# Tuning a helical minibinder against lumazine synthase

The target was 6,7-dimethyl-8-ribityllumazine synthase, an enzyme of riboflavin biosynthesis: MAIFEGSFTTASNLKVGIVVARFNDLITNKILSGCLDCLKRHGLDTSETSETLDIVWVPGSFELPIAAKTLLKKSNYDVLISLGAVIRGETSHYDVVISEASKGIAQVSYDYDVPIIFGVLTTDSMQQALERAGIKNNLGWNYALQAIEMGSLIKNLN

The starting design was a 68-residue minibinder: SEEIERRLEELNAEYNRLKEDYYRTKRELKEGGVSREEYERKKRQYEKVKEALAKIIKEAEEELLASQ

Computed backbone of the complex, before any changes:
């Protein structure tokens, strides 16, 4: 029996791409900040001159899959992180948009054999989003941890 | 609180709308489709609501930290 797990000490060996939605950017900037902090503390170069980290901004969560696909066509990434924030209204059309974004990200991941972390917050209120993107509890940190784990796992299995 | 959430939702909706207007107008300015005066007016509207939203977000975060 062989057991395979990702590594958290080899993030400096990873090339990471982040696609992030500008809609609700006061929230998505907080999420992104958590991602960058986690990546930096695990040894990835997050400076403006980094050759192992690229960040792409798109208008909204619906555009995340096409941006991820385009990024993967351009360069070899070990893992992508997709970030967005959608505050649910009283209608179901926001649920449909999130479903299409998640399905599109999953399809791109499978098509290119590259893990893509789905970090789109879906909350019922702005305060819930702030709780999850806050200084104490920032899901961006967890998304970056997942990216390090999955990027290193897939890289090791190849 | 419900009052802070209502204000957050109202300001956030206005912010996202004005942001869309601003980015569209900025692109049209580059292409010669609007005057610099119209662009500057949209930019001021956007920045004003962005600042207001940032302030209420900070108030909401302070309330969250103070709760237990």
């Amino acid at each position: 029996m062989a057991i395979f797990e990702g590594s958290f000490t080899t993030a400096s060996n990873l090339k990471v791409g982040i696609v992030v939605a500008r809609f609700n950017d006061l929230i998505t900037n907080k999420i992104l900040s958590g991602c960058l902090d986690c990546l930096k503390r695990h040894g990835l170069d997050t400076s403006e001159t980094s050759e192992t980290l690229d960040i792409v901004w798109v208008p909204g969560s619906f555009e995340l899959p096409i941006a991820a696909k385009t990024l993967l066509k351009k360069s070899n990434y070990d893992v992508l992180i997709s970030l967005g924030a959608v505050i649910r209204g009283e209608t179901s059309h926001y649920d449909v948009v999130i479903s299409e974004a998640s399905k599109g990200i999953a399809q791109v991941s499978y098509d290119y054999d590259v893990p893509i972390i789905f970090g789109v917050l879906t909350t019922d209120s702005m305060q819930q989003a702030l709780e999850r993107a806050g200084i104490k509890n920032n899901l961006g940190w967890n998304y970056a941890l997942q990216a390090i784990e999955m990027g290193s796992l897939i890289k090791n299995l190849n | 609180s419900e009052e802070i959430e209502r204000r957050l939702e109202e300001l956030n909706a206005e912010y996202n709308r004005l942001k869309e207007d601003y980015y569209r107008t900025k692109r049209e300015l580059k292409e010669g489709g609007v005057s610099r005066e119209e662009y500057e007016r949209k930019k001021r509207q956007y920045e004003k609501v962005k600042e207001a939203l940032a302030k209420i977000i900070k108030e909401a975060e302070e309330e969250l930290l103070a709760s237990q």

The site on the target had two main parts. In one, the loop residues R22, F23 and N24 led into a helix carrying D25, L26 and K30. In the other, D124 and S125 led into a helix carrying M126, Q127, L130 and E131. Loop residues I87 to E90, I135 and K136 completed a surface that mixed hydrophobic side chains with charges and accessible backbone.

The binder met this surface with two helices. Its first placed E5 and L8 near target M126, N12 and N16 at target N24, and Y15, K19 and Y23 along the target stretch from R22 to L26. Its second contributed L53, I57, E61, L64 and L65.

Every structure and binding outcome here came from prediction, and none was measured. Each design was made from, and compared with, the best one so far, called the template. Substitutions always refer to the binder.

1. N16H, in the first helix, ranked far worse than the template. The asparagine had rested against target F23 and hydrogen-bonded to both the backbone and side chain of target N24. With histidine, the model could not place the binder reliably. The bulkier ring probably could not reproduce the bonding geometry of the small amide.

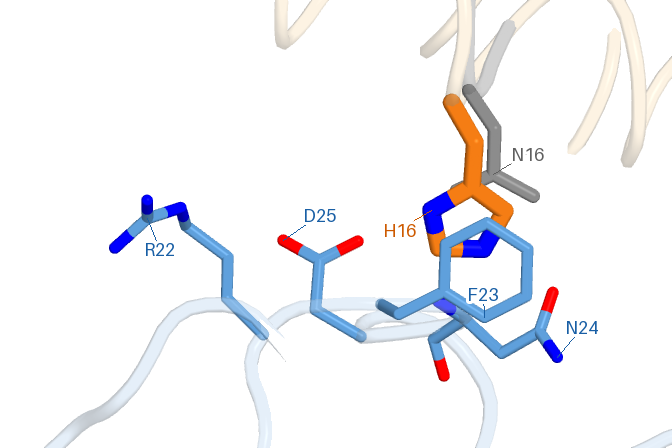
N16H is overlaid on the template's pose, with the old side chain in gray, the new one in orange, and target R22, F23, N24 and D25 in blue. Each close-up shows one of several predicted models, with close polar atoms joined by dashes; the text counts only contacts that most of the models share.

2. N12F and Y23R together made the design far less likely to bind, by the model. In the first helix, N12 had hydrogen-bonded to target N24 and touched M126, while Y23 had lain against target R22. No dependable binding arrangement emerged for the variant. A phenylalanine side chain cannot make the bond to N24, which is a plausible cause, but the effects of the two substitutions were not separated here.

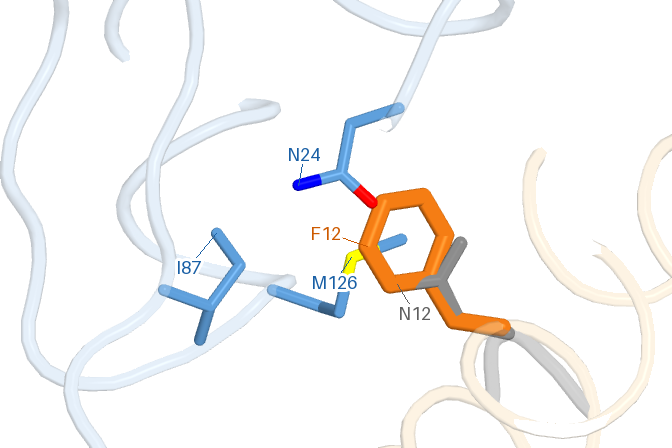
N12F is overlaid on the template's pose beside target N24, I87 and M126.

3. N16I was predicted to be strongly deleterious. Isoleucine is close to asparagine in size, but it is branched near the backbone and has no polar group to offer target N24. The binder's placement again became uncertain, suggesting that a hydrophobic side chain beside target F23 was no replacement for the hydrogen bonds.

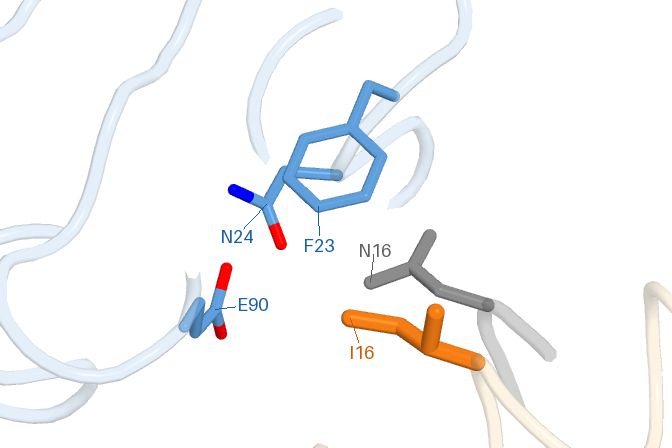
N16I is shown with target F23, N24 and E90.

4. L53G, in the second helix, was computed to be unfavorable. The leucine had made hydrophobic contact with target L26, and glycine kept no lasting contact with the target. New contacts elsewhere, including binder L11 against L26, apparently did not compensate. Glycine also tends to destabilize helices, which may have added to the cost.

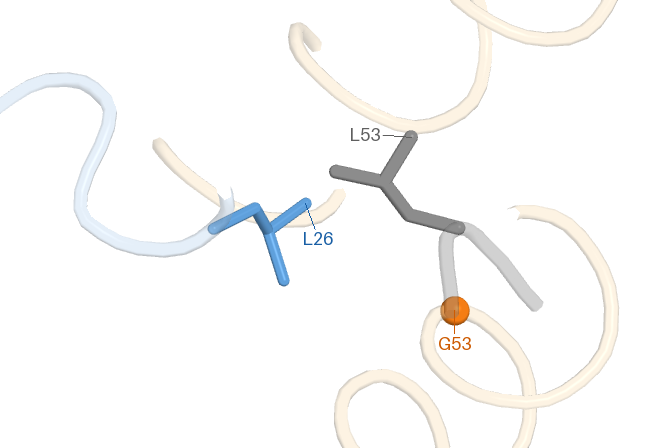
L53G is shown with target L26.

5. Y23D was predicted to be roughly neutral, and the template stayed as it was. The tyrosine had leaned on target R22, whereas aspartate only grazed it and formed no salt bridge despite its opposite charge. Binder K19 lost its hydrogen bond to the R22 backbone, while binder L8 gained contact with target L130. The aromatic ring therefore seemed dispensable.

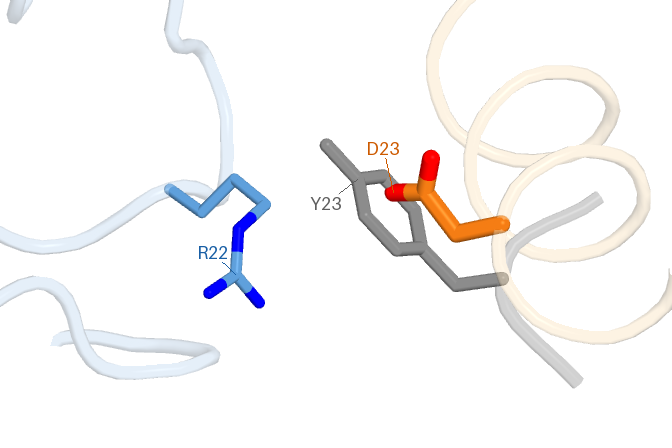
Y23D is shown with target R22.

6. A54E ranked better and was carried forward in the template. The alanine, in the second helix, had made no consistent contact, but glutamate reached target L26. Since leucine has no charge to pair with, the benefit probably came from the methylene groups of the longer side chain covering more of its surface.

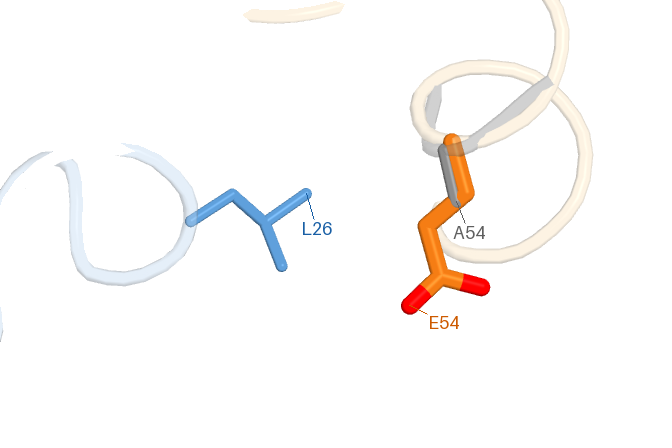
A54E is shown with target L26.

7. With E5T, the design was less likely to bind, by the model. The glutamate had nestled against target S125, M126 and Q127, hydrogen-bonding to the backbone of M126 and Q127 and to the Q127 side chain. A carboxylate suits such a spot, because the start of a helix typically exposes backbone NH groups. Threonine only brushed Q127, and binder S1 lost its backbone hydrogen bond to that residue. Binder E9 picked up a bond to the M126 backbone, which apparently did not make up the loss.

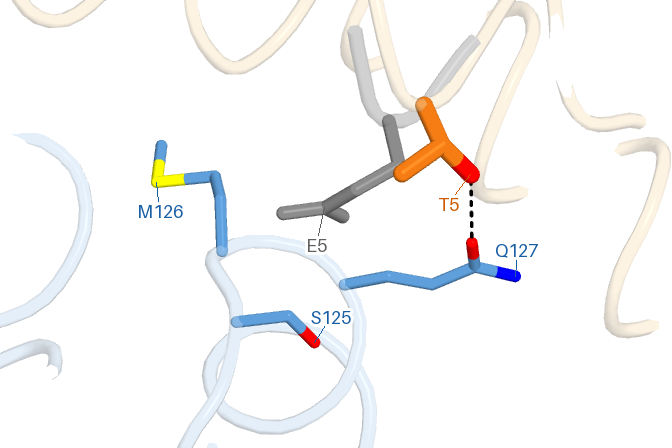
E5T is shown with target S125, M126 and Q127.

8. The pair K19M and K42R was computed to be unfavorable. K19 had formed a salt bridge with target D25 and a hydrogen bond to the backbone of target R22, and methionine held on to neither residue. Position 42, in the second helix, went from no regular contact to a marginal one with D25, and the binder sat differently on the target. Removing a positive partner from D25 may have mattered, although neither substitution was tested alone.

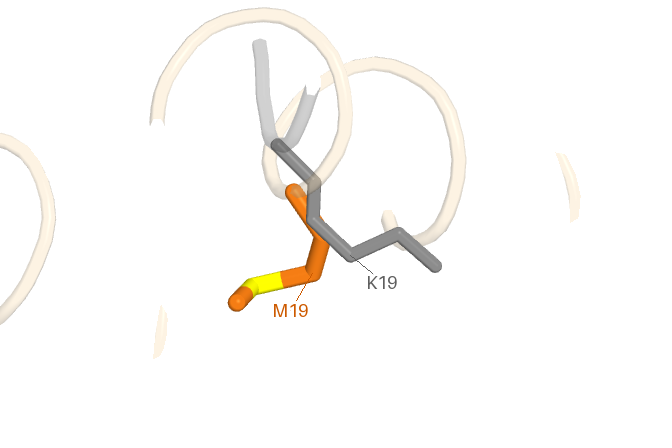
K19M is shown with the old binder overlaid on the new pose and no target residue near enough to draw.

9. N16M ranked far worse. Methionine preserved the contact with target F23 but lost the hydrogen bonds to target N24. Farther along the interface, binder S1 lost its bond to target Q127, and binder E5 let go of target M126. This strengthened the inference that touching F23 was not enough, and that the polar contacts of position 16 helped seat the whole helix.

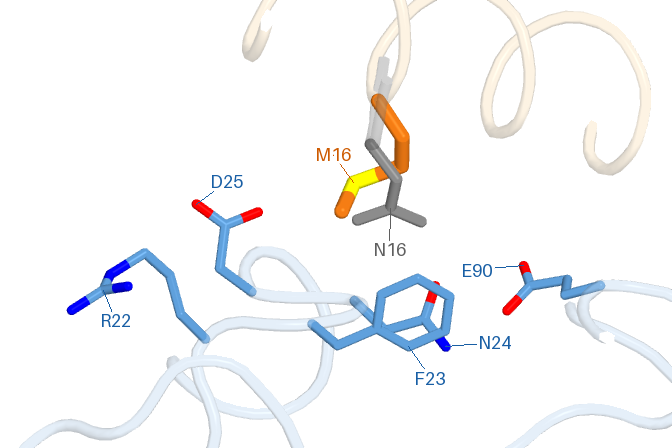
N16M is shown with target R22, F23, N24, D25 and E90.

10. E9R was predicted to be beneficial, and it joined the template. This first-helix glutamate had lacked a stable partner, whereas arginine hydrogen-bonded to the backbone of target R88 and D124. Its long side chain can donate hydrogen bonds to carbonyl oxygens, which a carboxylate cannot do. Linking these two target loops probably outweighed the packing lost between binder E5 and target Q127.

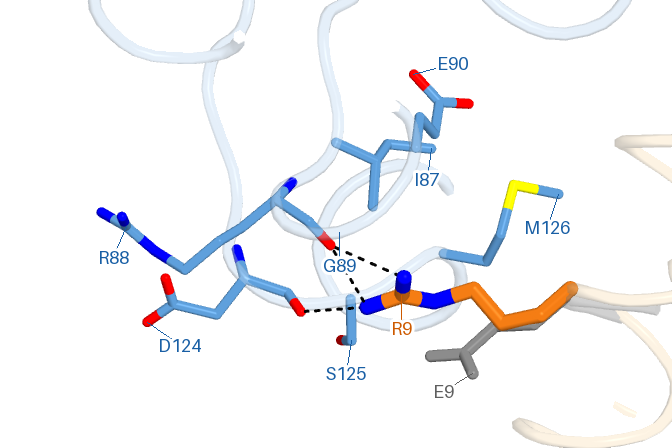
E9R is shown with target I87 to E90 and D124 to M126.

11. E5D was computed to be unfavorable. Aspartate kept the charge but, being a methylene shorter, only skimmed target S125 and Q127, without the glutamate's hydrogen bonds to M126 and Q127. Binder S1 and R9 also lost their bonds to the target, although binder I57 gained contact with M126. Negative charge seemed insufficient without the reach to deliver it.

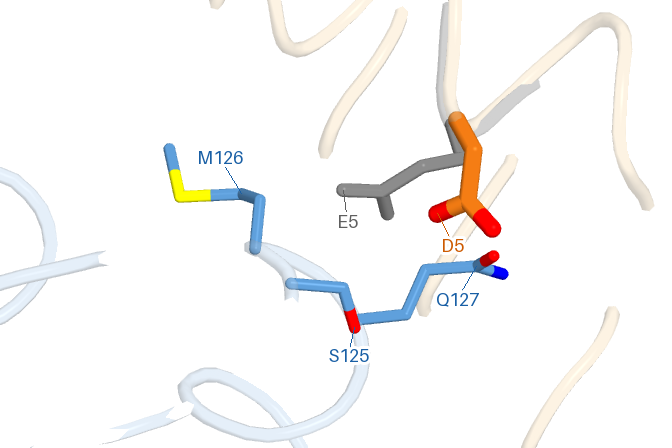
E5D is shown with target S125, M126 and Q127.

12. E5H ranked worse than the template. Histidine touched target Q127 and hydrogen-bonded to it, but did not reproduce the glutamate's bonds to the target backbone. As with aspartate, binder S1 and R9 lost their hydrogen bonds while I57 met target M126. Threonine, aspartate and histidine all gave up the backbone bonds, which pointed to those as the glutamate's main contribution.

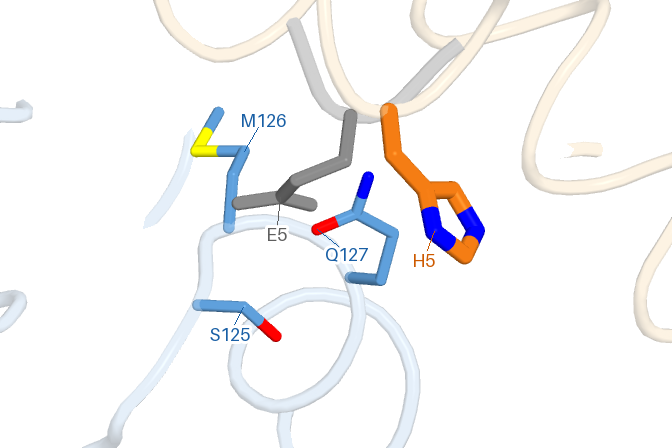
E5H is shown with target S125, M126 and Q127.

13. E31R and E63M together made the design more likely to bind, by the model, and both were kept. Position 31, in the first helix, had no persistent target contact before or after. In the second helix, E63 had just grazed target Q127, and methionine had no regular partner, though neighboring binder L64 now settled against Q127. These contacts did not clearly explain the gain, and neither substitution could be credited alone.

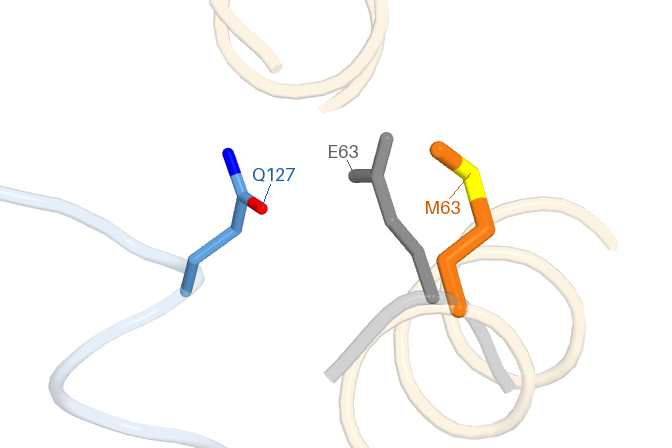
E63M is shown with target Q127.

14. Combining N16Q with K50W was predicted to be strongly deleterious. Glutamine hydrogen-bonded to target D25 in place of the asparagine's contacts with F23 and N24, and binder N12 lost its bonds to target N24 and E90. Tryptophan, in the second helix, lay against target L26, which the lysine had scarcely reached. Given the earlier results at position 16, the longer amide was the likelier cause, but a cost from tryptophan could not be excluded.

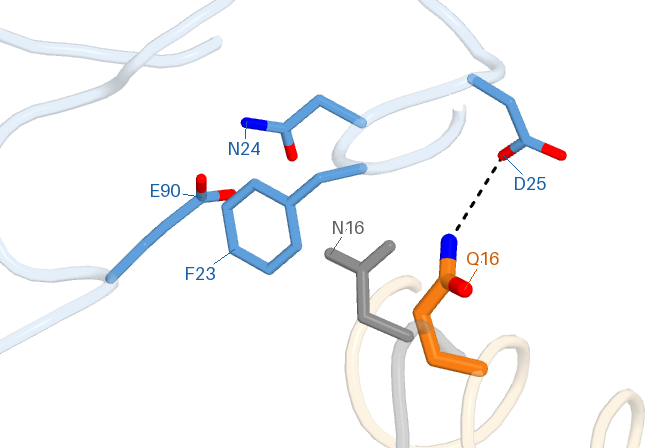
N16Q is shown with target F23, N24, D25 and E90.

15. The design carrying L8Q and K50R ranked worse. L8 had sat against target M126, a natural hydrophobic pairing, and the polar glutamine hardly touched it. Arginine at position 50 made no lasting contact, where lysine had brushed target L26. Binder S1 and E5 also lost hydrogen bonds, to target Q127 and M126 respectively. The losses clustered near position 8, which suggested, without proving, that L8Q was responsible.

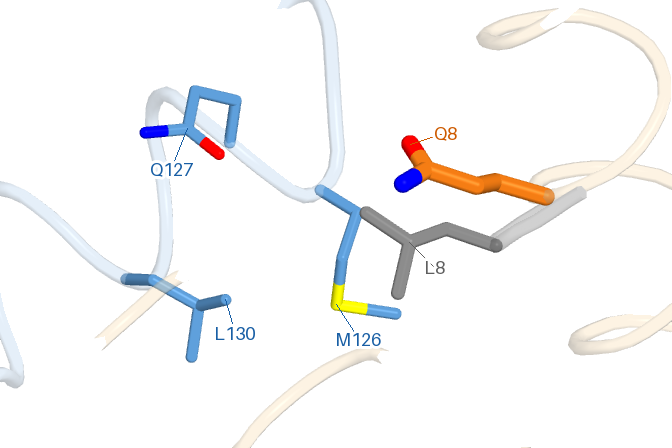
L8Q is shown with target M126, Q127 and L130.

16. K19S with K50R was computed to be favorable, and the pair entered the template. Serine gave up the lysine's salt bridge to target D25 and kept only a faint contact with target R22. This time R50 formed a salt bridge with D25 and rested against target L26, so the aspartate's positive partner had moved from the binder's first helix to its second. The small serine may have made room, since R50 had not engaged D25 in design 15, where K19 was present. That design also carried L8Q, however, so the comparison was imperfect.

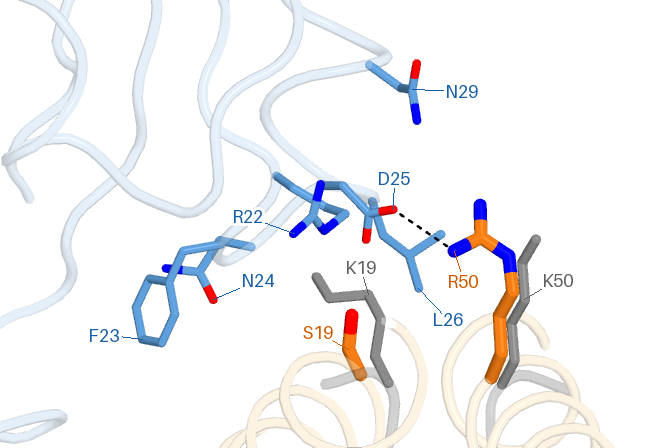
K19S and K50R are shown with target R22 to L26 and N29.

17. K58A ranked about the same as the template and was not kept. Neither lysine nor alanine at this second-helix position engaged the target consistently. Binder Q68 gained a hydrogen bond to the backbone of target I135, with no clear predicted benefit.

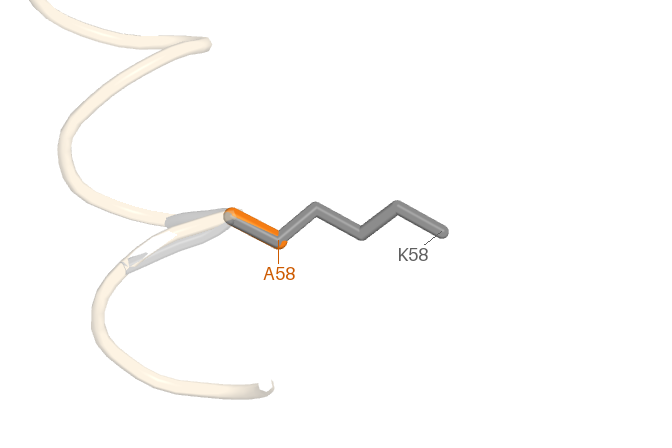
K58A is shown with no target residue near enough to draw.

18. R50I and E54M together left the design far less likely to bind, by the model. Both original residues had touched target L26, and R50 had supplied the salt bridge to target D25. Neither replacement held a stable contact, and the binder adopted another pose. Leaving D25 without its positive partner was a plausible cause, as in design 8, although E54M could have contributed.

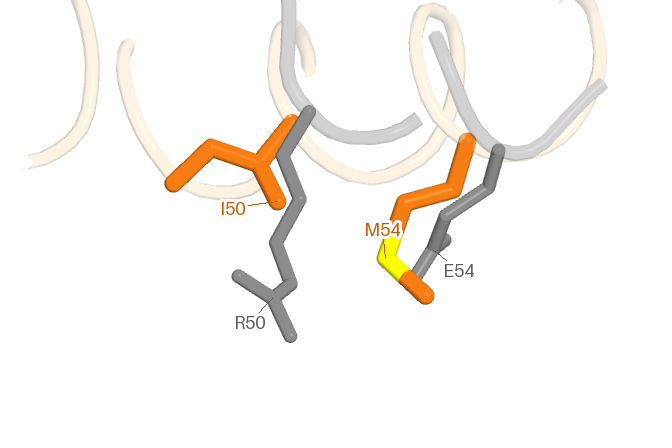
R50I and E54M are shown with the old binder overlaid on the new pose and no target residue near enough to draw.

The best design overall was design 16, which carried E9R, K19S, E31R, K50R, A54E and E63M. It ranked far better than the start, and its interface was predicted with confidence.

Its sequence was: SEEIERRLRELNAEYNRLSEDYYRTKRELKRGGVSREEYERKKRQYEKVREALEKIIKEAEEMLLASQ

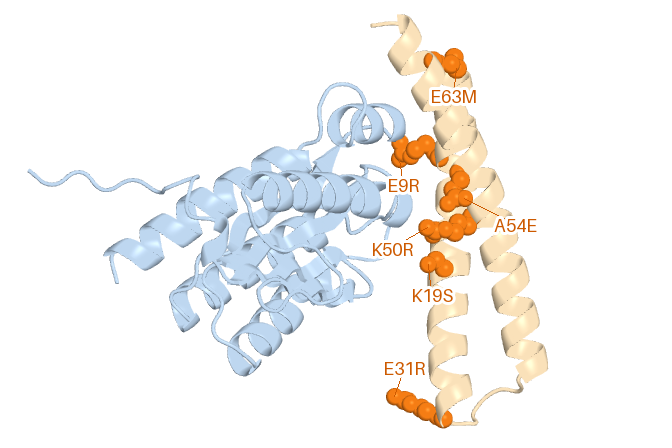
The final complex is shown with the target in pale blue, the binder in pale orange, and the side chains that differ from the start as orange spheres.

For this target, the predictions favored a first helix with closely fitted polar side chains. The clearest preference was for asparagine at binder position 16, bonded to target N24, since every design that replaced it ranked far worse. Position 5 favored glutamate, with the reach to meet the backbone of target M126 and Q127, and position 9 favored arginine, bonded to the backbone of target R88 and D124. Paired substitutions gave more tentative support for hydrophobic L8 and polar N12. Binder Y15, I57, E61 and L64 also lined the interface but were never varied.

On the second helix, the predictions favored covering target L26 with L53 and the long side chains of E54 and R50. They also favored a positive partner for target D25, best supplied by R50 alongside S19. Binder positions 23 and 58 tolerated the substitutions tried. The changes to avoid, by the model, were resizing the polar anchors, trading their hydrogen bonds or salt bridges for hydrophobic bulk, and stripping away the side chains that covered target L26 and M126.